# Substitutions in a minibinder against a phosphogluconate dehydrogenase domain protein

The target was the phosphogluconate dehydrogenase NAD-binding putative C-terminal domain-containing protein.

Target sequence: MLLGGVRANALARALTDWGMDAKVVSDRIGVASAIKMCRSVMIKGLEALVIESYSTARAYGVEDHVLPTLQETFPGIDWSAQGAYFFSRVAQHGQRRAEEMRESAHTVREAGFEPFMAAAIAEKQQWVADQAKAGVLAGVPKGAPWQAYADALLAAGKP

Starting minibinder: GRVLFAVKLKDGSTAVVIDKGPTSIYLLILDPRGDDEKDAVIEVTFPSEEARAEFLRAMRGLQ

Computed backbone of the complex, before any changes:
Amino acid sequence: MLLGGVRANALARALTDWGMDAKVVSDRIGVASAIKMCRSVMIKGLEALVIESYSTARAYGVEDHVLPTLQETFPGIDWSAQGAYFFSRVAQHGQRRAEEMRESAHTVREAGFEPFMAAAIAEKQQWVADQAKAGVLAGVPKGAPWQAYADALLAAGKP
Amino acid sequence: GRVLFAVKLKDGSTAVVIDKGPTSIYLLILDPRGDDEKDAVIEVTFPSEEARAEFLRAMRGLQ
């Protein structure tokens, strides 16, 4: 139903219609799990970094000196639009993201590395999830710029 | 199994093809925006080794 998504089930049905036996299965399978977890650390890590960095820049009133430098250094990313997307994803799904990051920390440790970053990411995502549950983000409309999220989080108190 | 190759699908998703057996593979489908709760693994079983080989050849052609 919810796991694997509607898109994956449609693909499995199409492959089955073409004469194969195809079914959506657990994503806890060997190398597939490793790929997902490593990718997740980077993507969710960028989410947490953006939330912390942009909100801090907003609190000091210096975002116009920070975001343009990010844009210049990494021109392939629209840092304003990406920031809005990242804030919105953690605002909507932060609890699940935090739980998944705690699982990813185990994967990092099993590979032989202390999961400093994965653990910190989980804490940041959990904090945003807690603010969302408390109604702090209720007034932020769909499609809002990142500043609207940051301002709401700042008004509620420090992470 | 081992990763055999990866291809980008029309909707921007990445399909990572993973060896499972002579007549089977896994497809790891990665969300193009990095929303990993939408990622999925599909187990695909073929009627023969030849059917598997034909499918893999066709998928490599999507690169």

All structures and binding outcomes here were computed, with no experimental measurements behind them.

## Round 1: I18W, R33Y and K38S

With I18W, R33Y and K38S in the variant, the starting design was predicted to be by far the better binder and remained the parent. Binder I18 had packed on target V31 and A32, while binder R33 and K38 lay by target Y85 and R89, respectively. The variant could not be placed reliably, leaving the cause unknown.

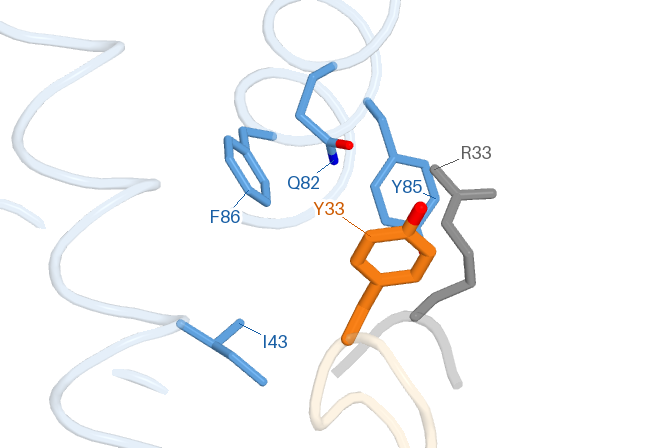
R33Y near target I43, Q82, Y85 and F86, with the old side chain gray, the new one orange and target residues blue. Dashes in these pictures mark polar contacts in a single prediction; only those that persist from model to model count as bonds in the text.

## Round 2: G34M and E43R

The G34M/E43R variant was expected to bind more avidly than the parent and replaced it. In a binder loop, G34 had only grazed the target, whereas methionine reached target I77, Q82 and F86. On the binder's fourth strand, E43R kept a backbone hydrogen bond to target K23 but turned a salt bridge into a meeting of like charges. The new, largely hydrophobic packing plausibly outweighed that cost.

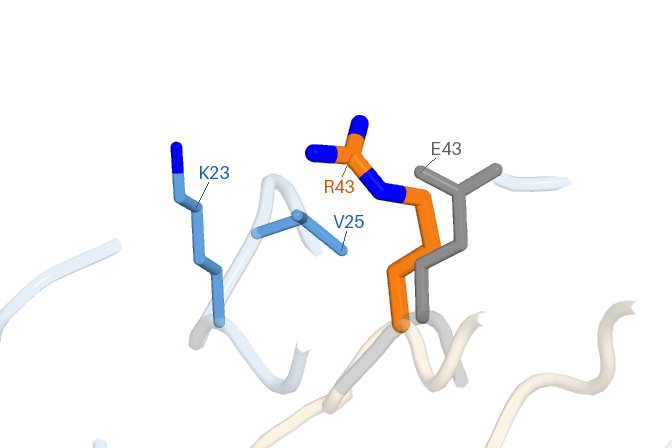
E43R beside target K23 and V25.

## Round 3: A6T, R33I and K38R

For predicted binding, A6T, R33I and K38R together were beneficial, and all were carried forward. Binder position 6 made no lasting contact before or after. R33I gave up packing on target Y85. K38R lost a hydrogen bond to that tyrosine and exchanged one positive neighbor, target R89, for another, R7. These contacts did not explain the gain.

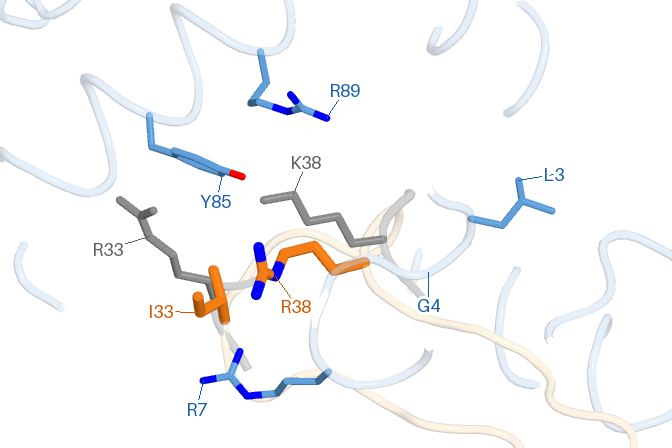
K38R and R33I with target L3, G4, R7, Y85 and R89.

## Round 4: P32W

P32W seemed to hurt modelled binding badly and was dropped. Both side chains rested against target R7, but binder D11 lost its salt bridge to that arginine. Proline restricts the backbone, so replacing it with a bulky tryptophan may have unsettled the binding loop.

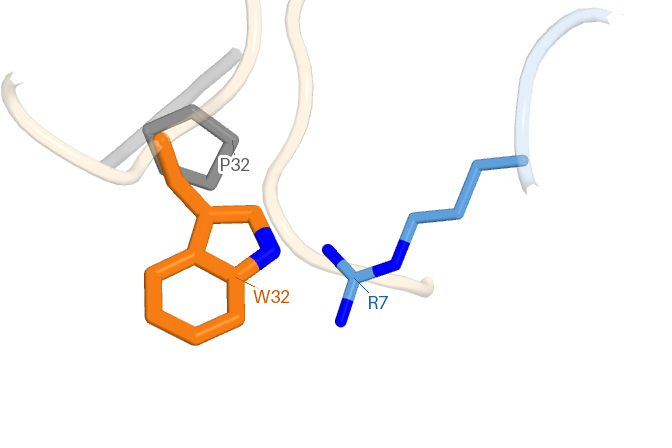
P32W beside target R7.

## Round 5: A40G

Once A40G was made, the parent was outperformed in predicted binding, and the variant succeeded it. Neither residue at this fourth-strand position did more than brush target G4 and A8. Elsewhere, binder Y26, I29 and T45 gained packing on target V25, R7 and D21, respectively, while binder V44 left target M20. Removing the methyl group may have let the sheet settle closer.

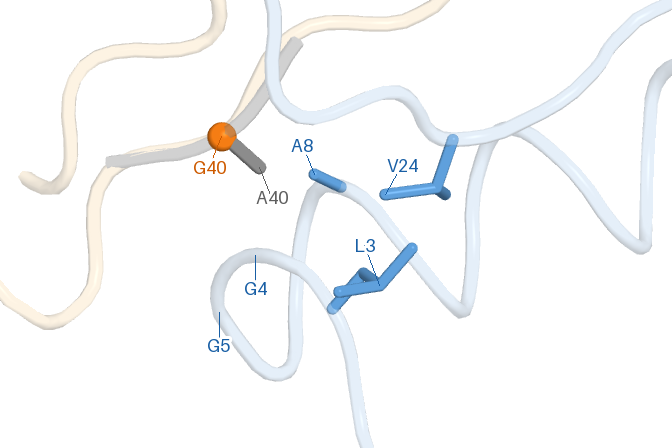
A40G near target L3, G4, G5, A8 and V24.

## Round 6: V16I, I33Q and R43Y

The V16I/I33Q/R43Y variant was expected to bind less avidly than the parent, which stayed. Binder I16 gained packing on target I35, and binder Y43 preserved the strand pairing with target K23. Binder I33, which touched target Y85 in this parent's model, became a glutamine that scarcely reached it. No single substitution could be blamed.

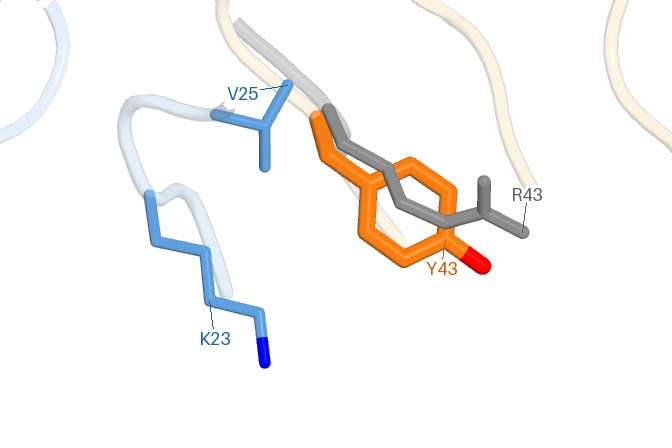
R43Y beside target K23 and V25.

## Round 7: K10P

For computed binding, K10P was neutral, and it was not adopted. Neither lysine nor proline at this loop position engaged the target consistently, which probably explained the tolerance.

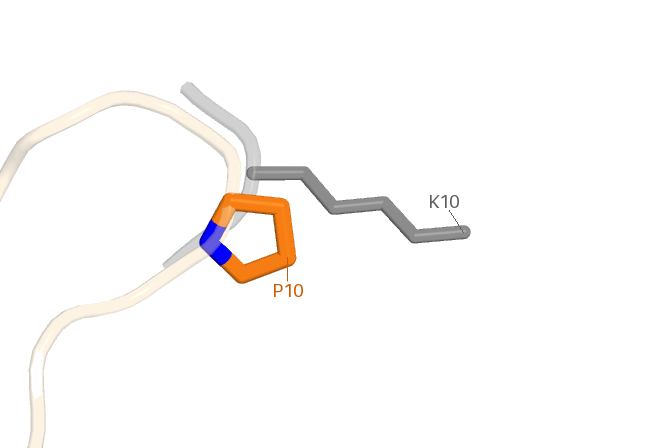
K10P, with no target residue near enough to draw.

## Round 8: D39Q

D39Q appeared to weaken predicted binding greatly and was discarded. Binder D39, in the loop, had formed a salt bridge with target R39, whereas glutamine lay against target K36. Binder I33 and M34 also lost contacts with target Y85 and I77, suggesting that the charge pair helped hold the loop in place.

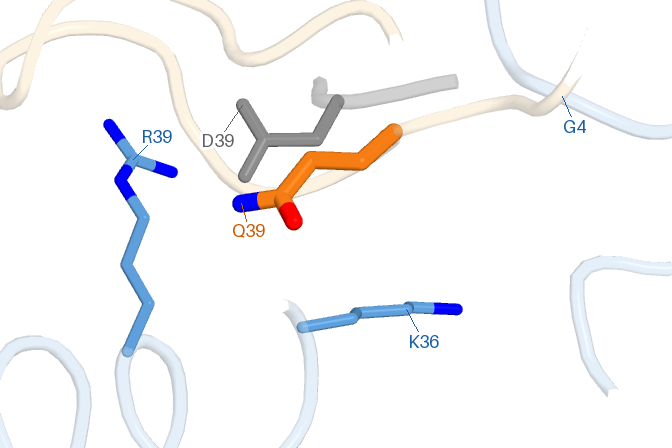
D39Q with target G4, K36 and R39.

## Round 9: D11Y

With D11Y in place, the parent was roughly matched in predicted binding and was retained. This loop position traded its salt bridge and hydrogen bond with target R7 for packing on target G5. New hydrogen bonds from binder S13 and D31 to the target backbone may have compensated.

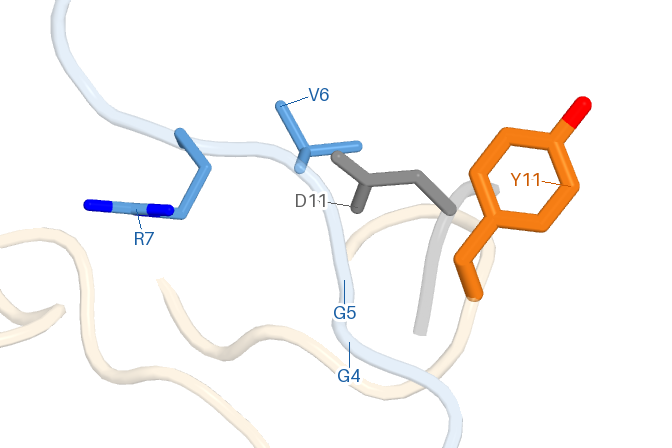
D11Y beside target G4, G5, V6 and R7.

## Round 10: M34G

The M34G variant was expected to bind far less avidly than the parent and was rejected. Restoring glycine removed the packing on target I77, Q82 and F86, and binder D35 stopped packing on target Y85. This reversal isolated one substitution from round 2 and supported methionine as a hydrophobic anchor for the loop.

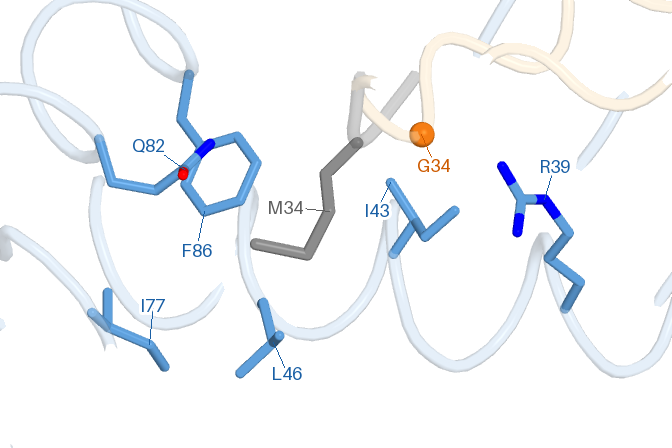
M34G among target R39, I43, L46, I77, Q82 and F86.

## Round 11: D35N

For modelled binding, D35N was strongly detrimental, so the parent stood. Binder D35 had made salt bridges from the loop to target R89 and R97 and a hydrogen bond to target Y85. Asparagine merely touched target I43. Because the two side chains are nearly the same size, the lost charge was the likely cause.

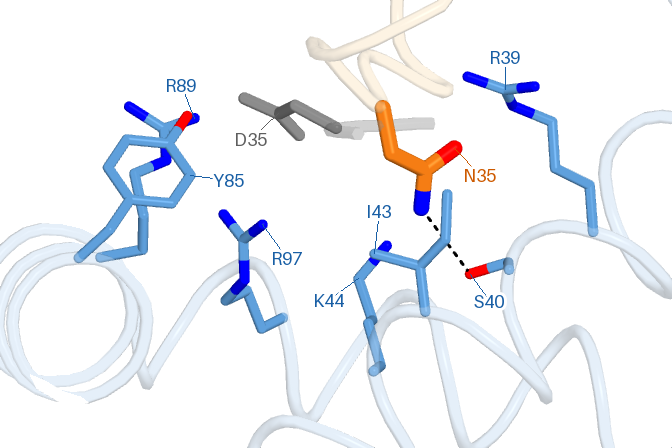
D35N with target residues including I43, Y85, R89 and R97.

## Round 12: L30F

L30F seemed to hurt computed binding severely and was set aside. Leucine on the binder's third strand had packed against target R39, and phenylalanine reached target I35 as well. The added contact did not account for the loss, though the rigid ring may have fitted poorly against the target helix.

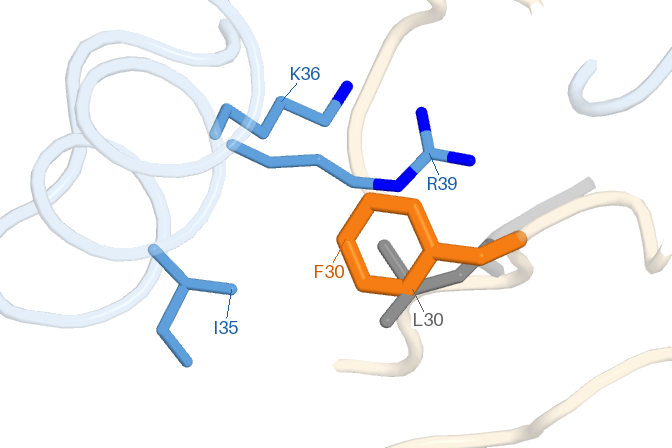
L30F beside target I35, K36 and R39.

## Round 13: V3T, D31E and I42T

After V3T, D31E and I42T, the parent remained much the better predicted binder and was kept. V3T loosened contact with target V31, and D31E exchanged a salt bridge with target R7 for a backbone hydrogen bond to target R39. On the fourth strand, I42T lost target A8 and L11. Polar threonines probably suited these nonpolar surfaces poorly, but the effects could not be separated.

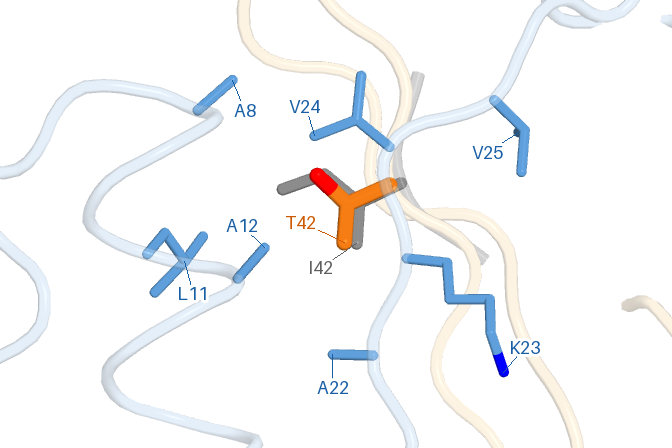
I42T with target residues including A8, L11, A12, A22 and K23.

## Round 14: S13E, Y26F and I42L

The S13E/Y26F/I42L variant was expected to bind much less avidly than the parent and went no further. Binder E13 gained a salt bridge with target R7. However, Y26F removed a hydroxyl on the third strand and lost contact with target V25 and D27, while I42L traded target A22 for V24. Either could have outweighed the new charge pair.

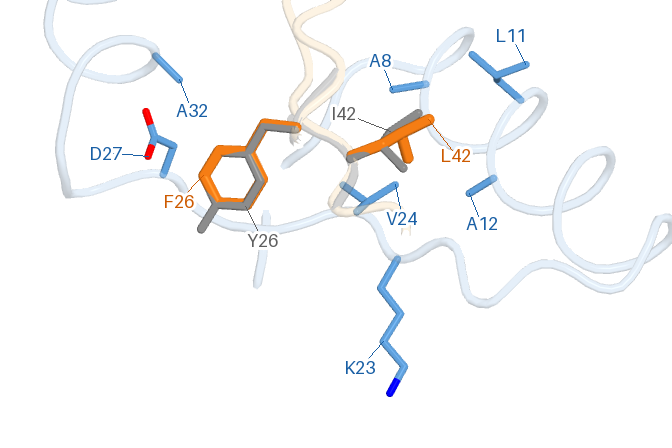
I42L and Y26F with target residues including A8, L11, A12, V24 and D27.

## Round 15: L30V, P32L and E37Q

For predicted binding, L30V, P32L and E37Q together were highly detrimental, and none was kept. Binder L30 and P32 had rested on target R39 and R7, and binder E37 had formed salt bridges with target K44, R96 and R97. Losing that charge was a plausible cause, but the variant gave no dependable complex to inspect.

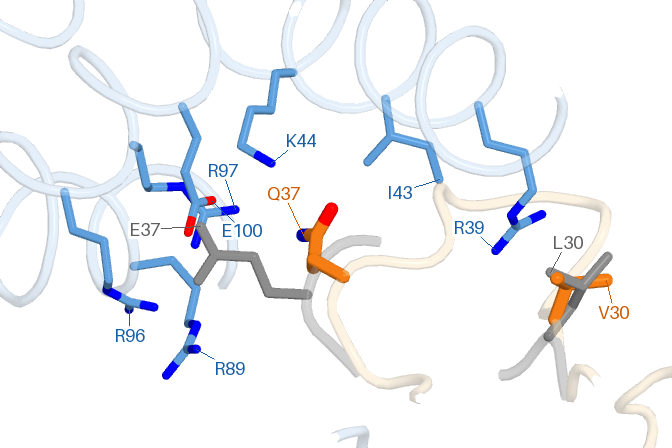
E37Q and L30V laid onto the parent's pose, with target residues including R39, K44, R96 and R97.

## Round 16: I42V

I42V appeared to reduce modelled binding sharply and was not retained. Valine still met target A8, L11 and A12 but no longer reached A22, and binder I29 lost contact with target A8. Alongside the less decisive threonine and leucine variants, this suggested that the site favored both the length and the branching of isoleucine.

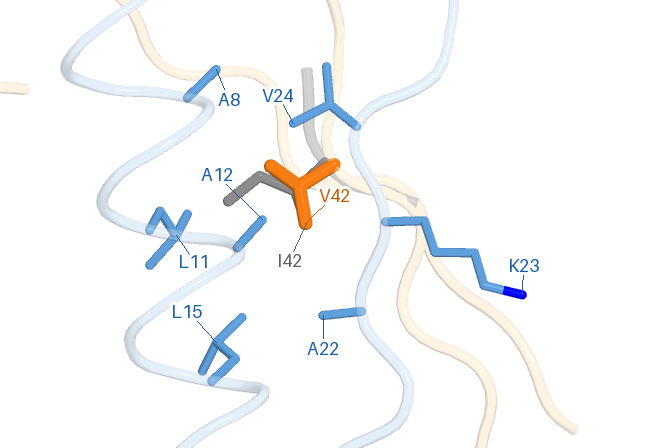
I42V with target residues including A8, L11, A12 and A22.

## The final design

The best design came from round 5 and carried A6T, R33I, G34M, K38R, A40G and E43R. It was predicted to bind far better than the start, with a confidently modelled interface.

Final sequence: GRVLFTVKLKDGSTAVVIDKGPTSIYLLILDPIMDDERDGVIRVTFPSEEARAEFLRAMRGLQ

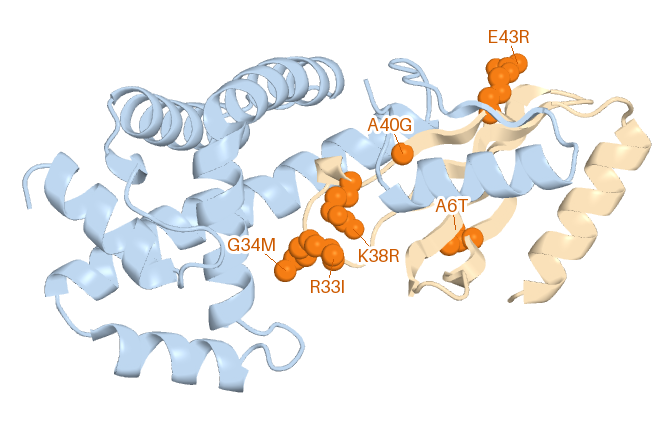
The final complex, with the target pale blue, the binder pale orange and side chains that differ from the start as orange spheres.

## What the target wants from a binder

The predictions favored an acidic loop with a hydrophobic anchor. Binder M34 packed on target I77, Q82 and F86, binder D35 paired with target R89 and R97, and binder D39 paired with target R39. Single substitutions supported all three. Binder D36 and E37 added salt bridges to the same basic region, though neither was tested alone.

They also favored a closely fitted sheet. Binder V41, R43 and T45 paired through their backbones with target V25, K23 and D21. The preferred binder side chains were isoleucine at 42, against target A8, L11, A12 and A22, and leucine at 30, with glycine at 40 and proline at 32 in the adjoining loop. Binder positions 10 and 11 tolerated the substitutions tried.

The changes to avoid in the binder, by these predictions, were neutralizing D35 or D39, trimming M34 or I42, and placing bulky aromatic rings at 30 or 32.